User: This site mixes charged and polar side chains with hydrophobic ones, so a binder must pay for any water it strips away. How can a nanobody suit such a surface? The target is a transporter associated domain-containing protein from Gammaproteobacteria.

Target sequence: EVEPIRQLSRHTYAVSALTDIEKFNAFFATEFTDEEVDTFGGLVMQAFGHLPQRGEQIEFEQMDVKVTSADNRRLIQLRVTVSDEQLERMESRLVEAEEE

Starting nanobody: QVQLQESGGGLVQAGGSLRLSCAVSGSIFSLLNHDWYRQAPGKQRELVASLIIAGVTDYADSVKGRFTITRDNAKNTVYLQMNSLKPEDTAVYYCHAYNFGLFAGAPRGRYWGQGTQVTVSS

Advisor: We can compare each variant with its parent, the best design so far. Every structure and change in binding described here is computed rather than measured. Numbering runs sequentially along each chain, without an antibody scheme.

User: What does lysine in place of the binder's Phe100, in CDR3, do?

Advisor: It is predicted to be severely damaging. Phenylalanine rests against target Phe27, Met90, Glu91 and Leu94, whereas the lysine variant has no reliable placement. This largely hydrophobic patch probably accommodates a charge poorly.

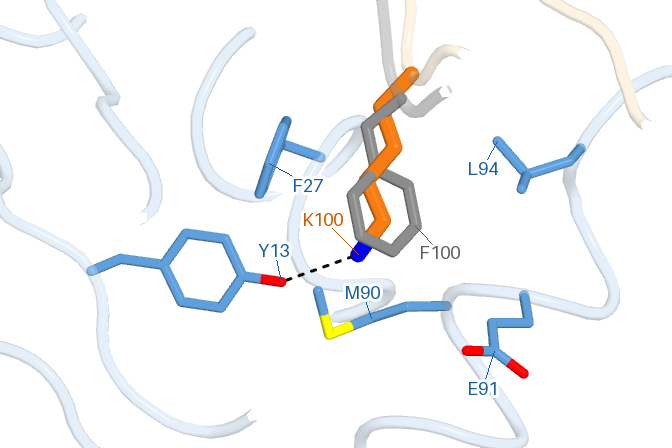
Lysine (orange) in place of binder Phe100 (gray), with target Tyr13, Phe27, Met90, Glu91 and Leu94 (blue). In every panel, a dashed line is a polar contact in that particular model; the discussion ignores those that don't recur across predictions.

User: And lysine in place of neighboring Asn99?

Advisor: The calculation strongly disfavors it. Asparagine only grazes target Leu94, yet with lysine the complex becomes uncertain. That slight contact does not explain the loss.

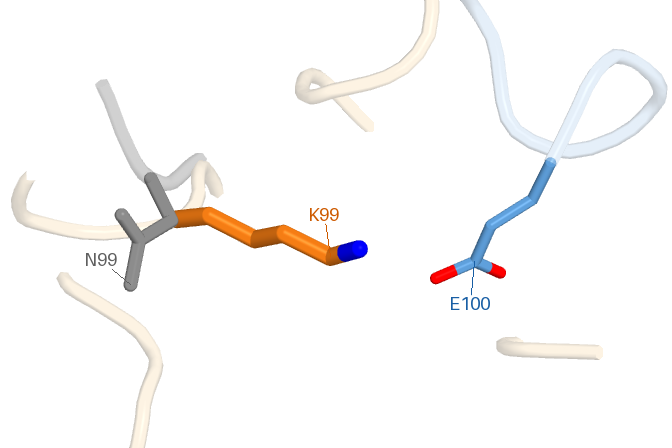
Lysine in place of Asn99, overlaid on the parent's pose, with target Glu100.

User: What about leucine in place of Phe100?

Advisor: The modelled interface improves, and this variant becomes the parent. Leucine keeps target Phe27 but trades Met90, Glu91 and Leu94 for Gln7 and Tyr13. Binder Tyr98 also gains a hydrogen bond to target Gln7. The smaller, branched side chain may settle more easily against the target's strands.

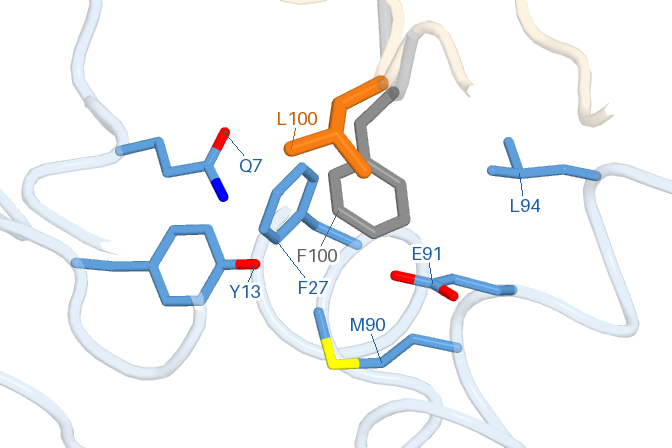
Leucine in place of Phe100, with target Gln7, Tyr13, Phe27, Met90, Glu91 and Leu94.

User: How does arginine in place of Tyr111, in CDR3, fare?

Advisor: It is predicted to be damaging. Packing against target Glu98 gives way to a salt bridge with Glu96, which perhaps cannot repay the loss of the ring.

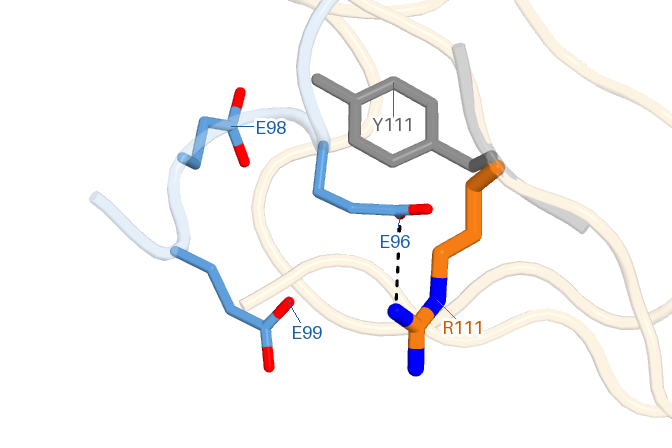
Arginine in place of Tyr111, with target Glu96, Glu98 and Glu99.

User: Tyrosine in place of Leu100?

Advisor: The modelled interface deteriorates. Tyrosine returns to phenylalanine's contacts, and binder Tyr98 loses its hydrogen bonds to target Gln7 and Arg10. An aromatic ring here seems to hinder that neighbor's fit.

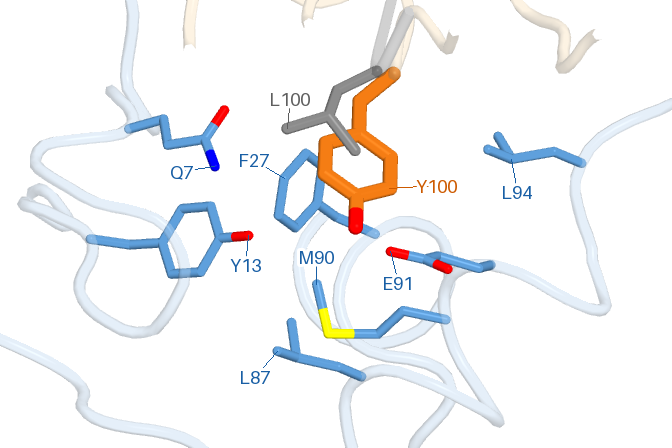
Tyrosine in place of Leu100, with target Gln7, Tyr13, Phe27, Met90, Glu91 and Leu94.

User: In CDR2, what about valine in place of Ser50?

Advisor: It is heavily disfavored by the calculation. Serine lies against target Arg10, and with valine no dependable arrangement emerges. The bulkier, nonpolar group may crowd the arginine.

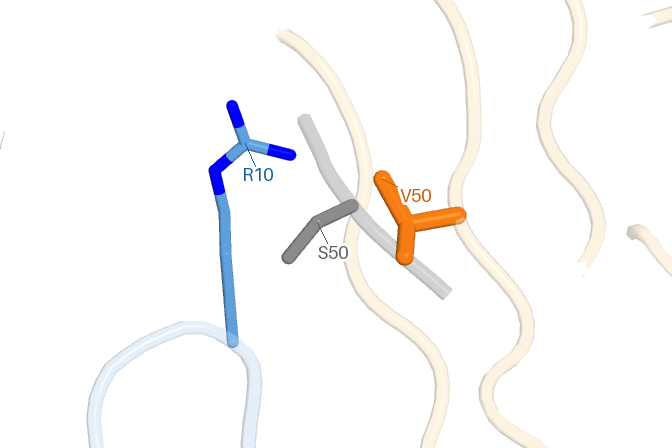
Valine in place of Ser50, with target Arg10.

User: And leucine in place of Val56, in the same loop?

Advisor: The substitution is predicted to be damaging. Valine sits against target Ser9, while leucine merely brushes Leu8, suggesting that the shorter shape fits better.

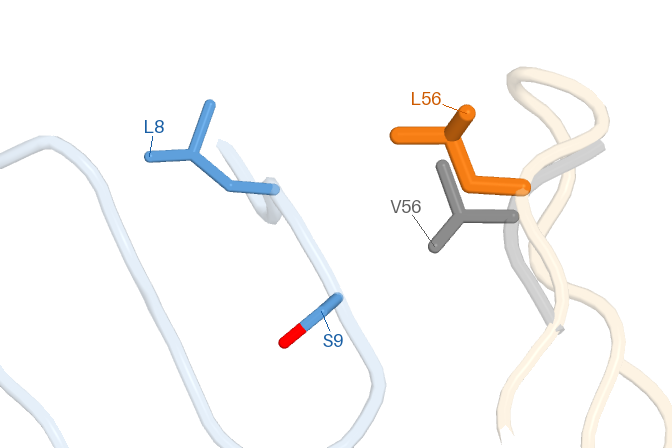
Leucine in place of Val56, with target Leu8 and Ser9.

User: What happens with phenylalanine in place of Arg110, in CDR3?

Advisor: This is predicted to be advantageous and is carried forward. Arginine's salt bridges to target Glu88 and Glu91 disappear, as does its Leu94 contact, and the ring rests on Glu91. Binder His96 gains a hydrogen bond to that glutamate, and binder Arg108 gains one to the target's Met90 backbone. Together these apparently outweigh the lost ion pairs.

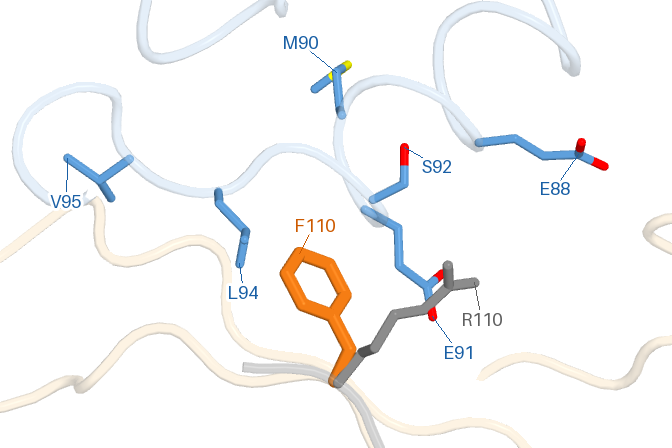
Phenylalanine in place of Arg110, with target Glu88, Met90, Glu91 and Leu94.

User: Lysine in place of Tyr98, also in CDR3?

Advisor: The modelled interface deteriorates sharply. Tyrosine hydrogen-bonds to target Gln7 and Arg10 and leans on the latter; the variant cannot be positioned with confidence. Lysine removes the ring and probably repels the arginine.

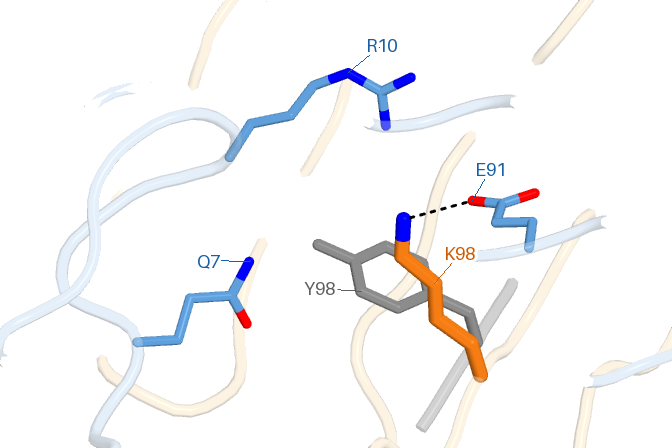
Lysine in place of Tyr98, with target Gln7, Arg10 and Glu91.

User: In CDR1, what does valine in place of Asp35 do?

Advisor: It is predicted to be very damaging. Aspartate forms a salt bridge with target Arg10, and valine leaves no convincing complex, plausibly because the arginine loses its countercharge.

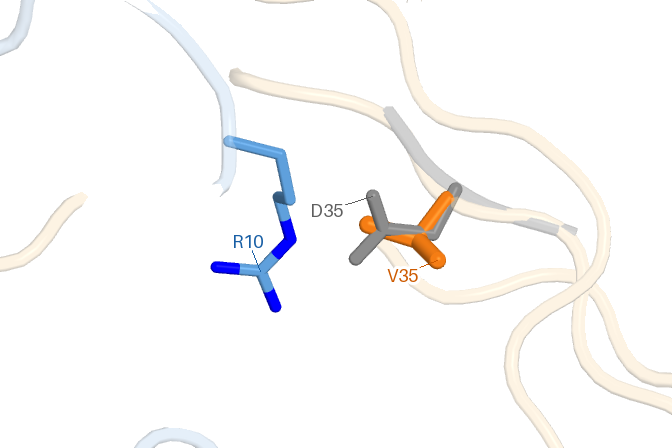
Valine in place of Asp35, overlaid on the parent's pose, with target Arg10.

User: Proline in place of Arg108, in CDR3?

Advisor: The calculation favors it, making this the new parent. The hydrogen bond to the target's Met90 backbone goes, and proline only skims Leu94 and Glu98, but binder Phe110 now reaches target Val95. Proline restricts the backbone and may hold the loop in a useful shape.

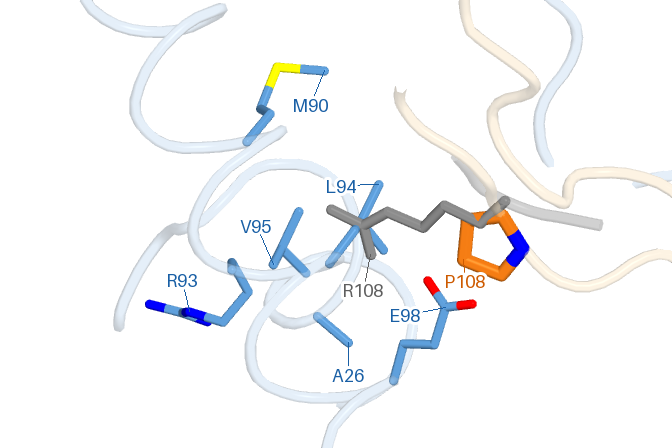
Proline in place of Arg108, with target Met90, Leu94, Val95 and Glu98.

User: How about glutamate in place of Asp58, in CDR2?

Advisor: It is predicted to be tolerated, and the parent stays. The longer acid keeps the hydrogen bond to target His11 and adds one to Ser9, without evident benefit.

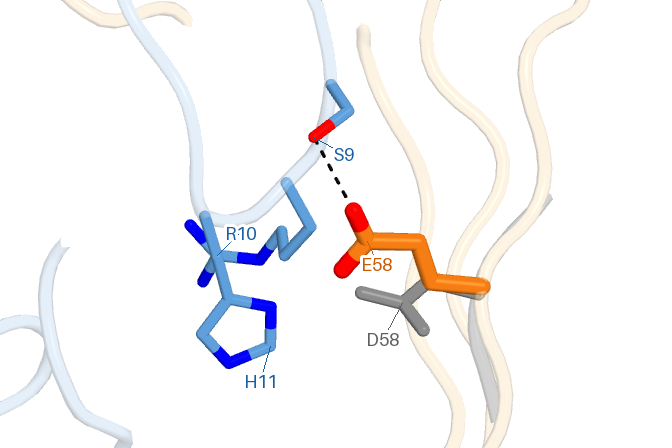
Glutamate in place of Asp58, with target Ser9, Arg10 and His11.

User: Asparagine in place of Leu32, in CDR1?

Advisor: This variant is disfavored by the calculation. Neither side chain touches the target consistently, so the contacts offer no explanation.

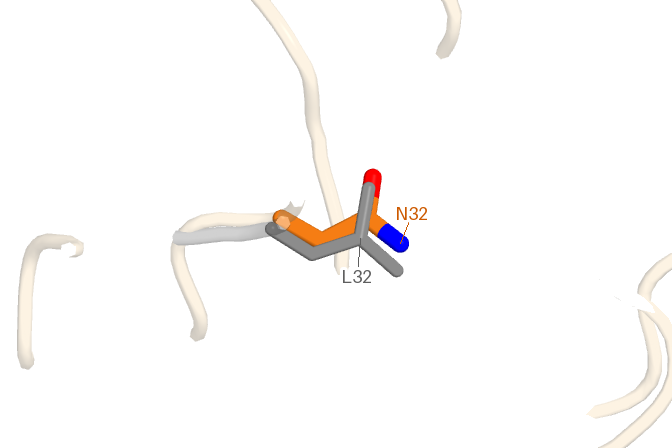
Asparagine in place of binder Leu32.

User: What follows from histidine in place of Ile52, in CDR2?

Advisor: The modelled interface deteriorates greatly. Isoleucine covers target Gln7 and Ser9, whereas histidine leaves the binding geometry unresolved. A flat, polar ring may fit poorly there.

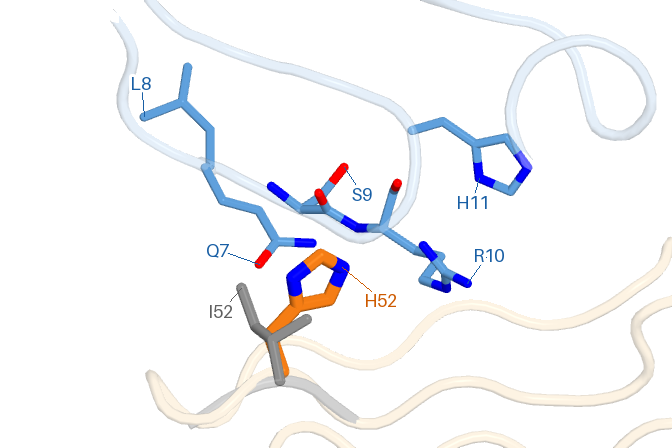
Histidine in place of Ile52, overlaid on the parent's pose, with target Gln7 through His11.

User: Leucine in place of Phe103, in CDR3?

Advisor: The modelled interface is about as good as before, so phenylalanine stays. Neither residue makes a lasting target contact, though the salt bridge from framework Arg45 to target Glu88 is lost.

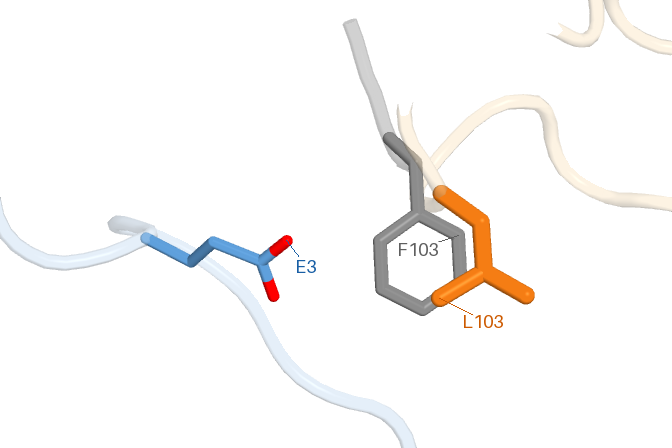
Leucine in place of Phe103, with target Glu3.

User: What about arginine in place of Phe110, now that Pro108 is present?

Advisor: The reversal is predicted to be highly damaging. Arginine regains salt bridges to target Glu88 and Glu91, but binder His96 and Trp112 lose their hydrogen bonds to Glu91, and binder Arg45 loses its salt bridge. Arginine may displace these partners where phenylalanine leaves them room.

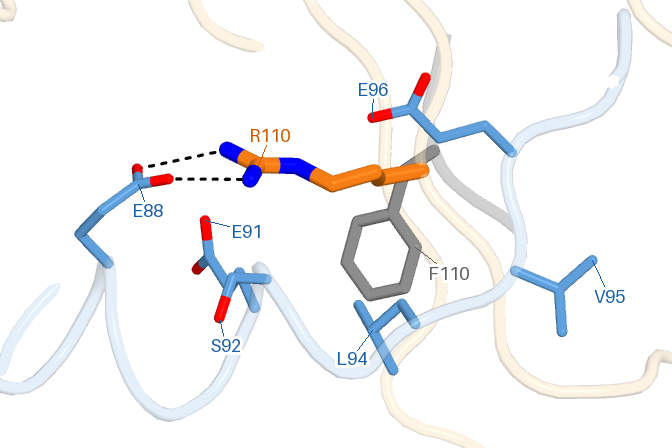
Arginine in place of Phe110, with target Glu88, Glu91, Leu94, Val95 and Glu96.

User: Serine in place of Asp58?

Advisor: The calculation is indifferent, and the parent is kept. Serine gives up the hydrogen bond to target His11, barely reaching it or Arg10, so that bond appears dispensable.

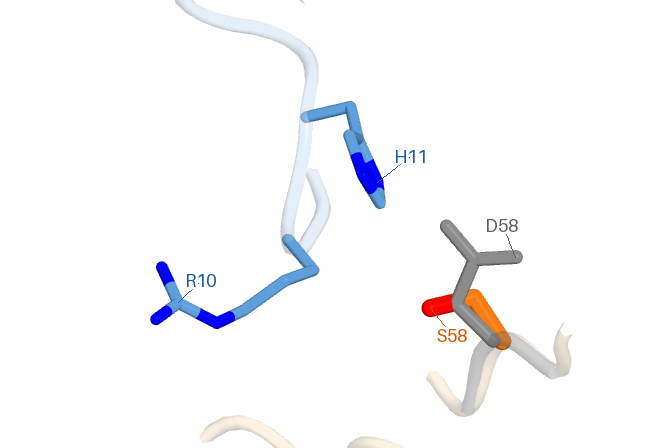
Serine in place of Asp58, with target Arg10 and His11.

User: And arginine in place of Tyr98?

Advisor: It is strongly disfavored by the calculation. Tyrosine's contacts with target Gln7 and Arg10 give way to an uncertain complex. As with lysine, a lost ring and a positive charge near Arg10 are likely causes.

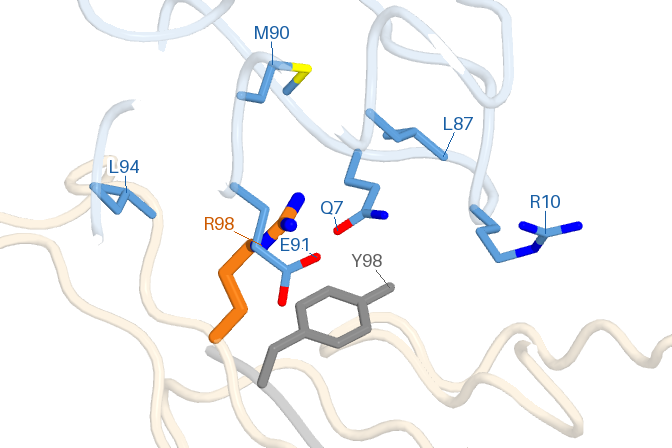
Arginine in place of Tyr98, with target Gln7, Arg10 and Glu91.

User: Which design comes out best?

Advisor: The one with leucine in place of Phe100, proline in place of Arg108 and phenylalanine in place of Arg110. Its predicted binding is far better than the starting nanobody's, and its interface is modelled confidently.

Final sequence: QVQLQESGGGLVQAGGSLRLSCAVSGSIFSLLNHDWYRQAPGKQRELVASLIIAGVTDYADSVKGRFTITRDNAKNTVYLQMNSLKPEDTAVYYCHAYNLGLFAGAPPGFYWGQGTQVTVSS

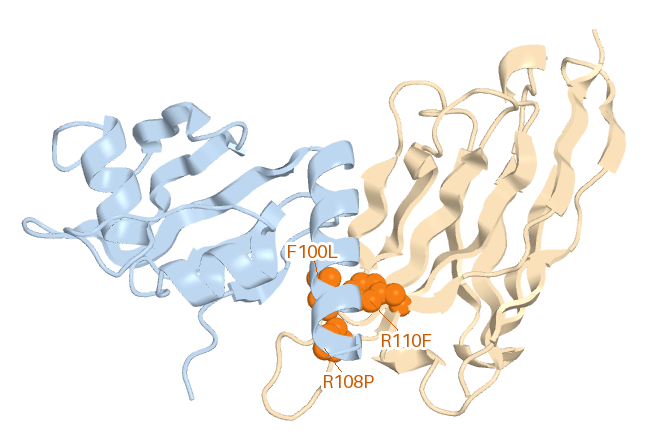
The final complex, with the target pale blue, the binder pale orange and the substituted side chains as orange spheres.

User: What does this target want from a binder?

Advisor: Around target Arg10, the predictions favor an acid at binder position 35, a small serine at 50 and tyrosine at 98, with binder Ile52 and Val56 against nearby target Ser9. They prefer leucine to an aromatic ring at 100, facing target Tyr13 and Phe27. Along the helix, they favor proline at binder position 108 and phenylalanine at 110, leaving target Glu91 to hydrogen-bond with binder His96 and Trp112. Binder positions 58 and 103 accept the substitutions tried.

On the binder, they disfavor positive replacements at 98, 99, 100, 110 and 111, despite the target's many glutamates, along with bulkier ones at 50, 52 and 56 and asparagine at 32. Along this acidic helix, fit appears to matter more than added salt bridges.